# Shaping an antibody Fv against the toxin RelE

The surface covered by this antibody Fv comprised the target's N-terminal segment, one side of a helix and neighbouring loops. The target was the addiction module toxin RelE from Bacteria candidate phyla, possibly a single domain of it.

Target: MIRVFTIQYHPGAIKDLKKISIQWQVKIKRAIKDLCSNPYRGKKLQGELDNLYAIRIWPYRVIYKIHKQEIKIIILHIGHRQGVYS

Starting design: VH: QVQLQQSGGGSVKPGGSLKLSCSASGFTSEYYTMSWVRQTPEKRLEWVASMPSERNLNYPDTVKGRFTISRDTVKNIVYLQMSSLRSEDTAMYYCVRVEGYRDYWGQGTTVTVSS VL: DVLLTQTPLSLPVSLGEQASISCRSSQSLQQSDEYNYFEWYLQKPGQSPKLLIYKISNRASGVPDRFSGSGSGTDFTLKISRVEAEDLGIYYCFQVLNGLQTFGGGTKLEIK

Folding the sequences together gives this model.
Amino acid sequence: MIRVFTIQYHPGAIKDLKKISIQWQVKIKRAIKDLCSNPYRGKKLQGELDNLYAIRIWPYRVIYKIHKQEIKIIILHIGHRQGVYS
Amino acid sequence: QVQLQQSGGGSVKPGGSLKLSCSASGFTSEYYTMSWVRQTPEKRLEWVASMPSERNLNYPDTVKGRFTISRDTVKNIVYLQMSSLRSEDTAMYYCVRVEGYRDYWGQGTTVTVSS
Amino acid sequence: DVLLTQTPLSLPVSLGEQASISCRSSQSLQQSDEYNYFEWYLQKPGQSPKLLIYKISNRASGVPDRFSGSGSGTDFTLKISRVEAEDLGIYYCFQVLNGLQTFGGGTKLEIK
Repeated sequence: MIRVFTIQYHPGAIKDLKKISIQWQVKIKRAIKDLCSNPYRGKKLQGELDNLYAIRIWPYRVIYKIHKQEIKIIILHIGHRQGVYS
Repeated sequence: QVQLQQSGGGSVKPGGSLKLSCSASGFTSEYYTMSWVRQTPEKRLEWVASMPSERNLNYPDTVKGRFTISRDTVKNIVYLQMSSLRSEDTAMYYCVRVEGYRDYWGQGTTVTVSS
Repeated sequence: DVLLTQTPLSLPVSLGEQASISCRSSQSLQQSDEYNYFEWYLQKPGQSPKLLIYKISNRASGVPDRFSGSGSGTDFTLKISRVEAEDLGIYYCFQVLNGLQTFGGGTKLEIK
């Protein structure tokens, strides 16, 4: 059968999302849910950590990890595009 | 205690229409595909519709343009609207809910298309 | 346009025997593509079909280890090392290839 990826939010990503306005939360959650059927539409992030991806919902960015064997996506971070020094 | 309960089958003449329903209860996952699979009298299995998301609907060429999968998220009901029915559409129709590598099948609904 | 051909169509076996069911696809499955995959289903008498094997060789939850799947490309095999009475039913292979979902014609396993 055609199968979709499940979404799991890292606790930090849940906290990030709650800091964002309700209108933007709806848009971000919709974009995240669309990853279930198209997990690789995000931009692959370069670096030591394989299988990290980002999608943009301007002005926000969502960072996530793909666990293809378990057909699972873990949402790691949701933040403003400008970034933060921390 | 998860359950898929099907309804809406029956007998219809060629060219007719039917709307099948599949009611879900007891499920907790938000991440699933709904599909329709039919079993012919010869015991062949045929995929006829899948909905990985509300924006991604898939059909084989044999039913494309005649069958429409849809859902009511408030009632937790998935539908198969069938039109321009043919004798070849005679089958047991199953709704299938897919959550990762777990499949849940309804009890099946019989559709008979004959003169 | 994908065809899955199962052999044999009917497979009578004695309890405790090994059973082997073959499935050949008209188009090759690329194993490195996670959007294209191969599965086995079992339909026991009077029941709905149920997932048995996913991604060629992985047993679904609750499936005994006497079931094993193998294969690549166009040729796939399901083996039952020691057939039990509860294994009676129709076995279907299944393939997702470029969004197309195809079942094999079925193999009826019969216990004498």

All structures and changes in binding were computed, not measured. Numbering runs sequentially along each chain, and binder residues are marked VH or VL. Each trial was compared with the reference, the best design so far.

## Trial 1

The mutations were E to Y at VL position 34 and Q to V at VL position 101. Predicted affinity worsened greatly. VL E34 had hydrogen-bonded to target Y40, and VL Q101 to the target's I2 backbone. Losing these polar anchors may have mattered, but the variant could not be placed reliably.

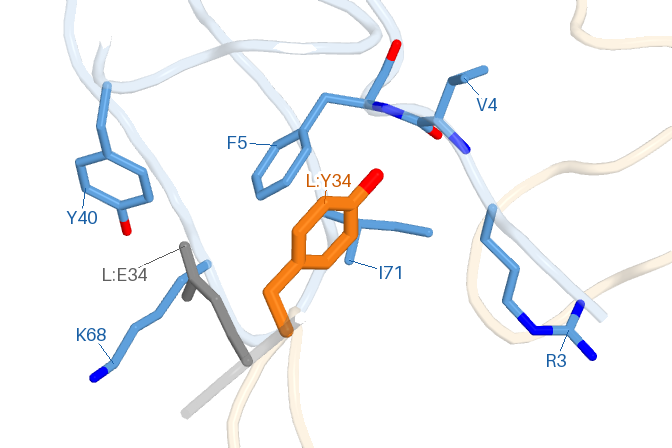
VL E34Y overlaid on the earlier pose near target Y40, with the old side chain gray, the new orange and target residues blue. The close-ups each come from a single predicted structure, whose polar contacts are dashed; a bond that most other predictions lack is treated as absent in the text.

## Trial 2

For predicted binding, Y to M at VH position 31, V to L at VH 98 and G to Q at VH 100 were together highly detrimental. The original residues had respectively lain against target T6, I7 and C36, contacted M1 and R3, and hydrogen-bonded to R3. No dependable complex emerged to reveal the cause.

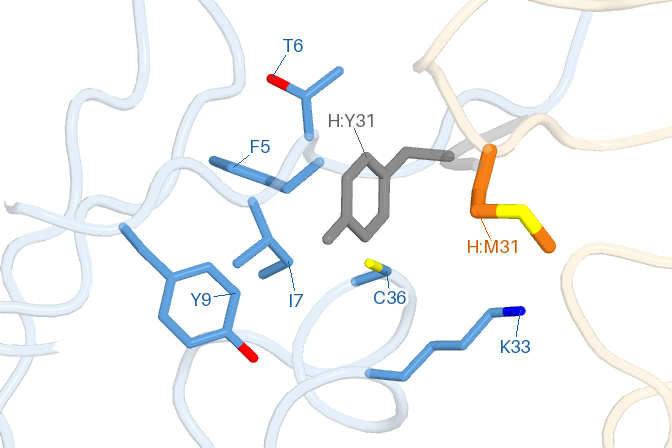
VH Y31M overlaid on the earlier pose near target T6, I7 and C36.

## Trial 3

The binder received T to V at VH position 33 and Y to H at VL position 35. Its predicted grip tightened, making this the reference. In CDR-H1, valine exchanged threonine's hydrogen bond to the target's I2 backbone for packing against I2, R3 and V4, plausibly suiting that largely nonpolar stretch. VL 35 went from grazing target P39 and Y40 to no lasting contact.

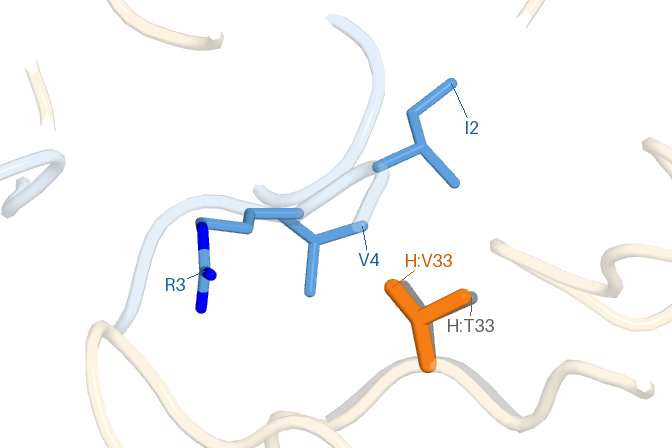
VH T33V beside target I2, R3 and V4.

## Trial 4

Next came Y to R at VH position 32 and G to L at VH position 100. Predicted affinity fell sharply. VH Y32 had only brushed target V4, whereas VH G100 bonded to R3 through its backbone. Leucine may have crowded that approach, though the variant's placement was uncertain.

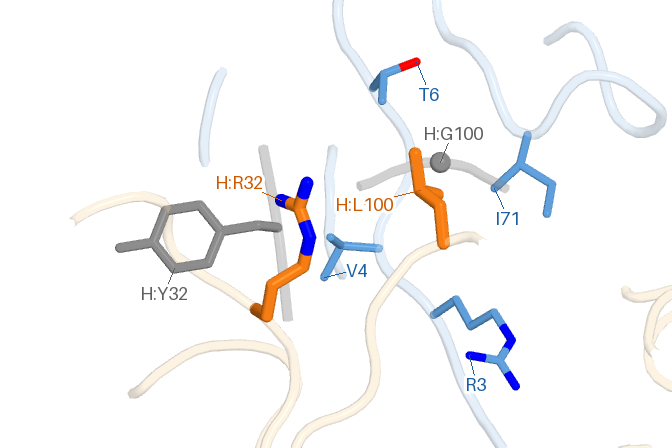
VH G100L and Y32R near target R3, V4, T6 and I71.

## Trial 5

In modelled binding, Y to F at VH position 31 with Y to Q at VL position 37 was neutral. Phenylalanine kept target T6, I7 and C36 and added K33, suggesting the hydroxyl was dispensable. VL 37 lost its hydrogen bond to the target's R3 backbone.

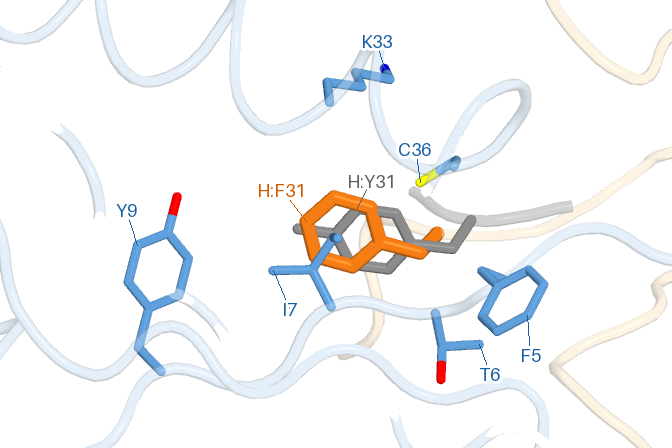
VH Y31F beside target T6, I7, K33 and C36.

## Trial 6

The binder took S to N at VH position 35 and V to I at VH position 98. Its predicted grip stayed about the same. Asparagine pressed against target M1, which serine had scarcely reached, while isoleucine kept M1 but lost R3. Gains and losses apparently balanced.

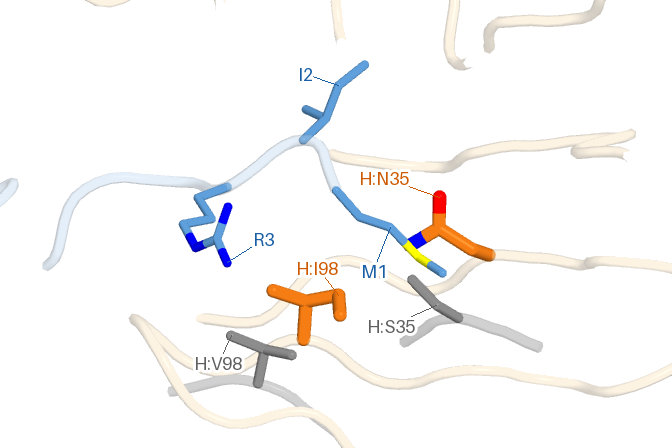
VH V98I and S35N near target M1, I2 and R3.

## Trial 7

The mutations were Y to F at VH position 101 and D to E at VL position 33. Predicted affinity improved, and both were carried forward. In CDR-H3, phenylalanine retained target E70 but lost R3, I71 and a hydrogen bond to the Q69 backbone. VL 33 lost a faint contact with target K68. The benefit may have arisen elsewhere: VL Y54 now bonded to the target's Q69 backbone, and VL H35 to that of S37.

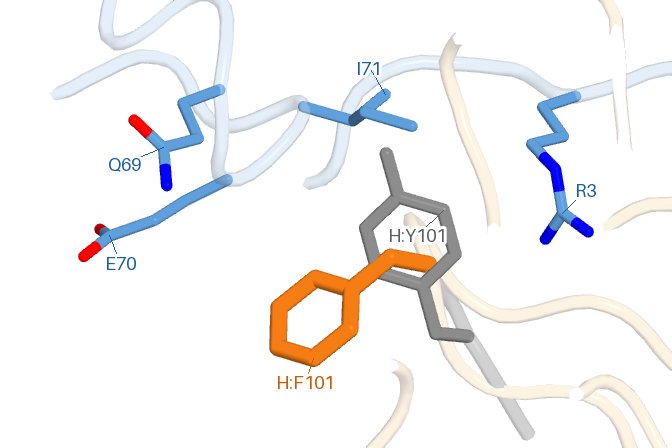
VH Y101F near target R3, Q69, E70 and I71.

## Trial 8

For predicted binding, Y to F at VH position 31 with G to H at VH position 100 was detrimental. Phenylalanine preserved tyrosine's contacts. Histidine reached target T6, E70 and I71, but glycine's bond to R3 vanished, as did the salt bridge from VH D103 to R3. The new contacts seemingly could not compensate.

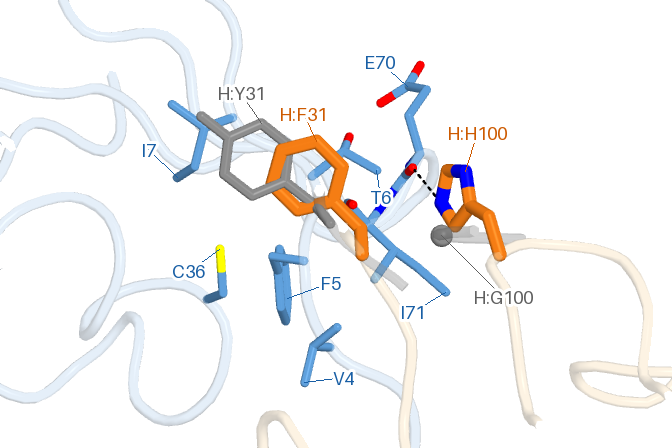
VH Y31F and G100H near target T6, I7, C36, E70 and I71.

## Trial 9

The binder was altered by F to Y at VH position 101 and E to G at VL position 34. Its predicted grip loosened. Tyrosine regained target R3 and I71, but glycine had no side chain to rest against target P39 and Y40. The VH D103 salt bridge also disappeared, so either mutation could have been responsible.

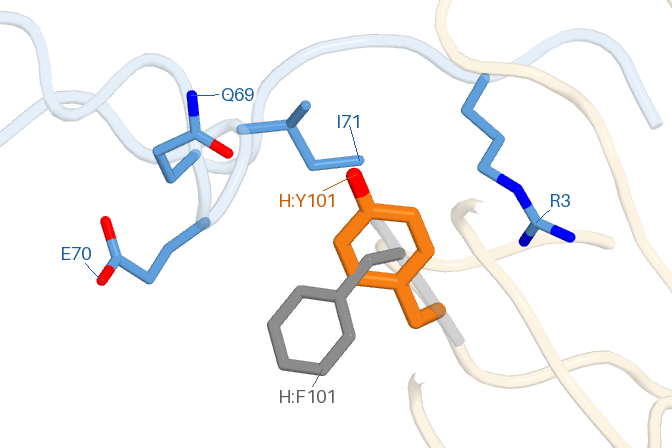
VH F101Y near target R3, Q69, E70 and I71.

## Trial 10

This trial paired G to S at VH position 100 with Y to R at VL position 37. Predicted affinity declined. Serine bonded to the target's V4 backbone instead of R3, and VH D103 lost its salt bridge. VL R37 abandoned tyrosine's packing against target R3, perhaps because like charges repel.

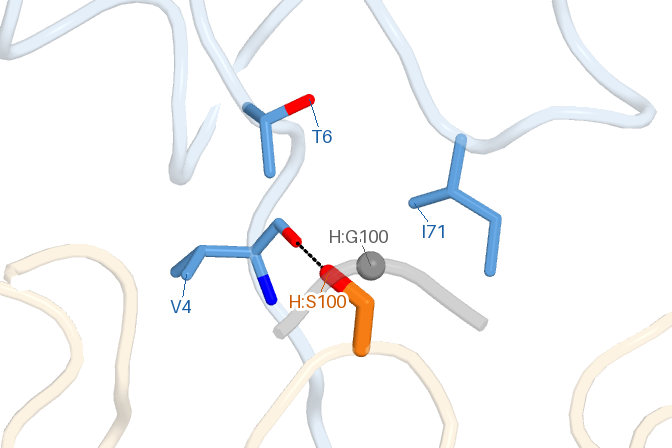
VH G100S near target V4, T6 and I71.

## Trial 11

As far as predicted binding went, Y to V at VH position 31 with F to Y at VL position 94 was neutral. The smaller valine kept target I7 and C36 but lost T6. VL Y94 still lay against target M1 and added a hydrogen bond to its backbone, possibly offsetting that loss.

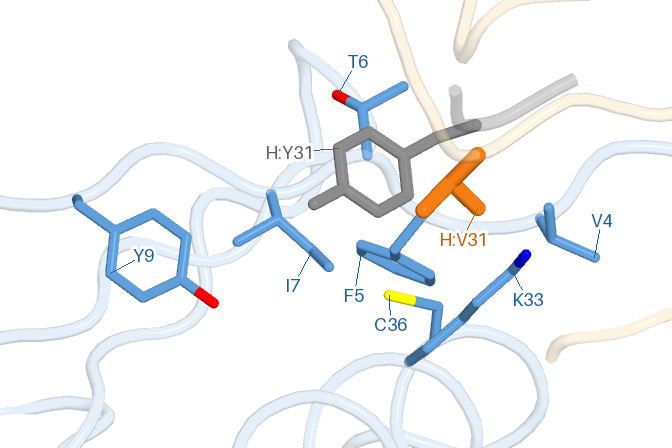
VH Y31V near target T6, I7 and C36.

## Trial 12

The binder received N to V at VH position 58 and G to I at VH position 100. Its predicted grip loosened greatly. VH 58 lost only a marginal contact with target I2. Isoleucine kept the backbone bond to target R3 and added T6 and I71, yet VH F101 lost E70 and VH D103 lost R3. A side chain here may have disturbed CDR-H3.

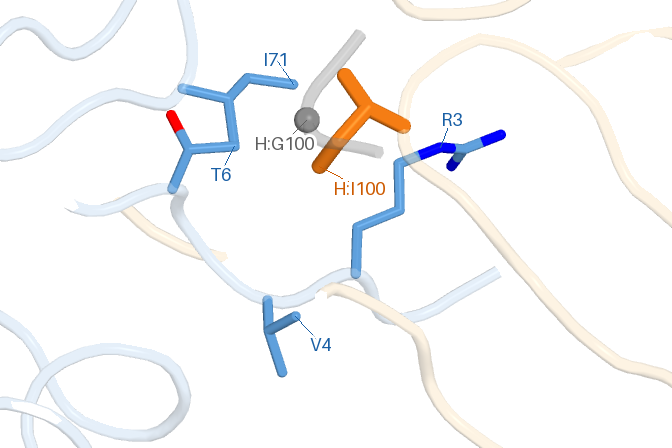
VH G100I near target R3, V4, T6 and I71.

## Trial 13

The mutations were Y to F at VH position 31 and F to I at VL position 94. Predicted affinity worsened. Phenylalanine again kept its patch and added target K33. Isoleucine still touched target M1, but VL Y41 lost its bond to the M1 backbone, hinting that a ring at VL 94 helped seat the terminus.

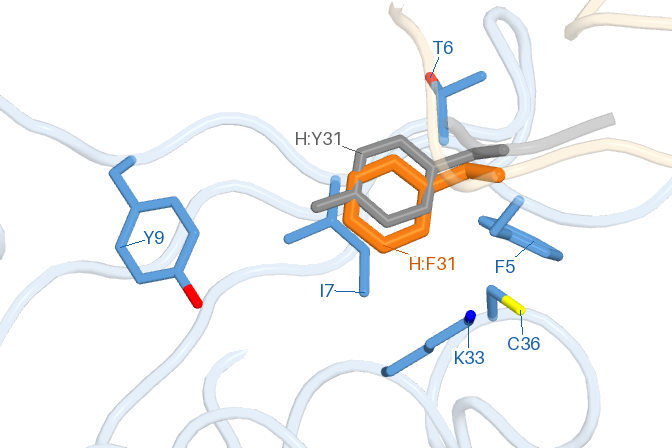
VH Y31F beside target T6, I7, K33 and C36.

## Trial 14

For modelled binding, S to A at VH position 29 with Y to I at VH position 31 was highly detrimental. Alanine lost a light contact with target T6. Isoleucine kept target C36 and gained K33 but left T6 and I7. Since valine had been tolerated, losing the ring seemed an insufficient explanation; leaving the strand may have mattered more.

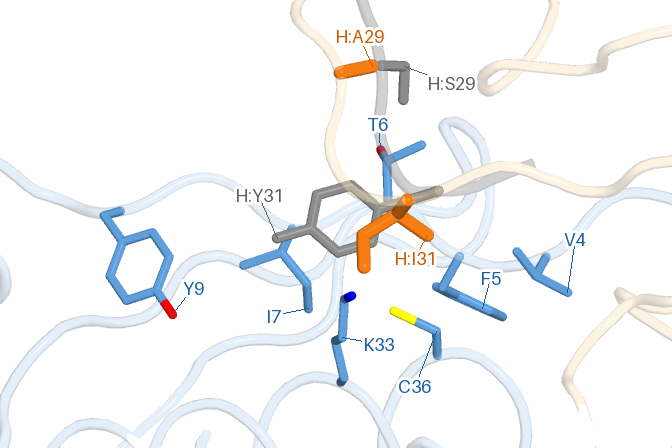
VH Y31I and S29A near target T6, I7, K33 and C36.

## Trial 15

The binder took V to L at VH position 33, P to F at VH 52 and F to P at VH 101. Its predicted grip tightened, giving a new reference. In CDR-H2, proline had only skimmed target I2 and V4, whereas phenylalanine covered V4, K33, C36 and S37, plausibly burying more surface. Leucine kept target I2 and V4 but lost R3. VH P101 added target I71 to E70, and VH G100 gained a backbone bond with V4. The individual contributions could not be separated.

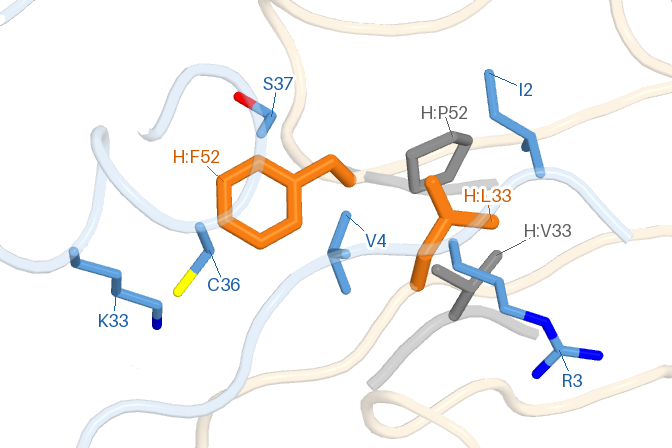
VH P52F and V33L near target I2, V4, K33, C36 and S37.

## What this target wants from a binder

The best design came from trial 15 and was predicted to bind far better than the start, with a confidently modelled interface. It carried VH L33, F52 and P101, and VL E33 and H35.

Final design: VH: QVQLQQSGGGSVKPGGSLKLSCSASGFTSEYYLMSWVRQTPEKRLEWVASMFSERNLNYPDTVKGRFTISRDTVKNIVYLQMSSLRSEDTAMYYCVRVEGPRDYWGQGTTVTVSS VL: DVLLTQTPLSLPVSLGEQASISCRSSQSLQQSEEHNYFEWYLQKPGQSPKLLIYKISNRASGVPDRFSGSGSGTDFTLKISRVEAEDLGIYYCFQVLNGLQTFGGGTKLEIK

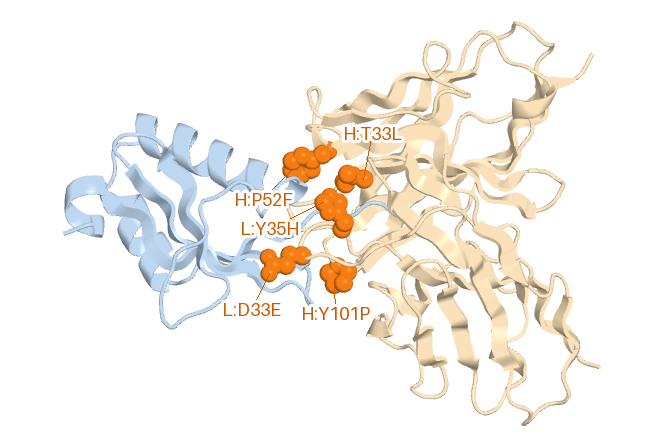
The whole final complex, with the target pale blue, the binder pale orange and side chains differing from the start as orange spheres.

The predictions favored enclosing the target's N-terminus. VH V37, VH V98 and an aromatic VL 94 surrounded M1, while VL E39, Y41 and Q101 hydrogen-bonded to the terminal backbone. Target R3 paired with acidic VH D103 and VL E39.

Beyond that anchor, they favored an aliphatic VH 33 against target I2 and V4, an aromatic VH 52 against the helix, a VH 31 reaching I7 and C36, and a nonpolar VH 101 beside E70.

They argued against replacing VH G100 or VL E34, or putting positive charge near target R3. Every such variant was predicted to bind worse, although each carried other mutations too.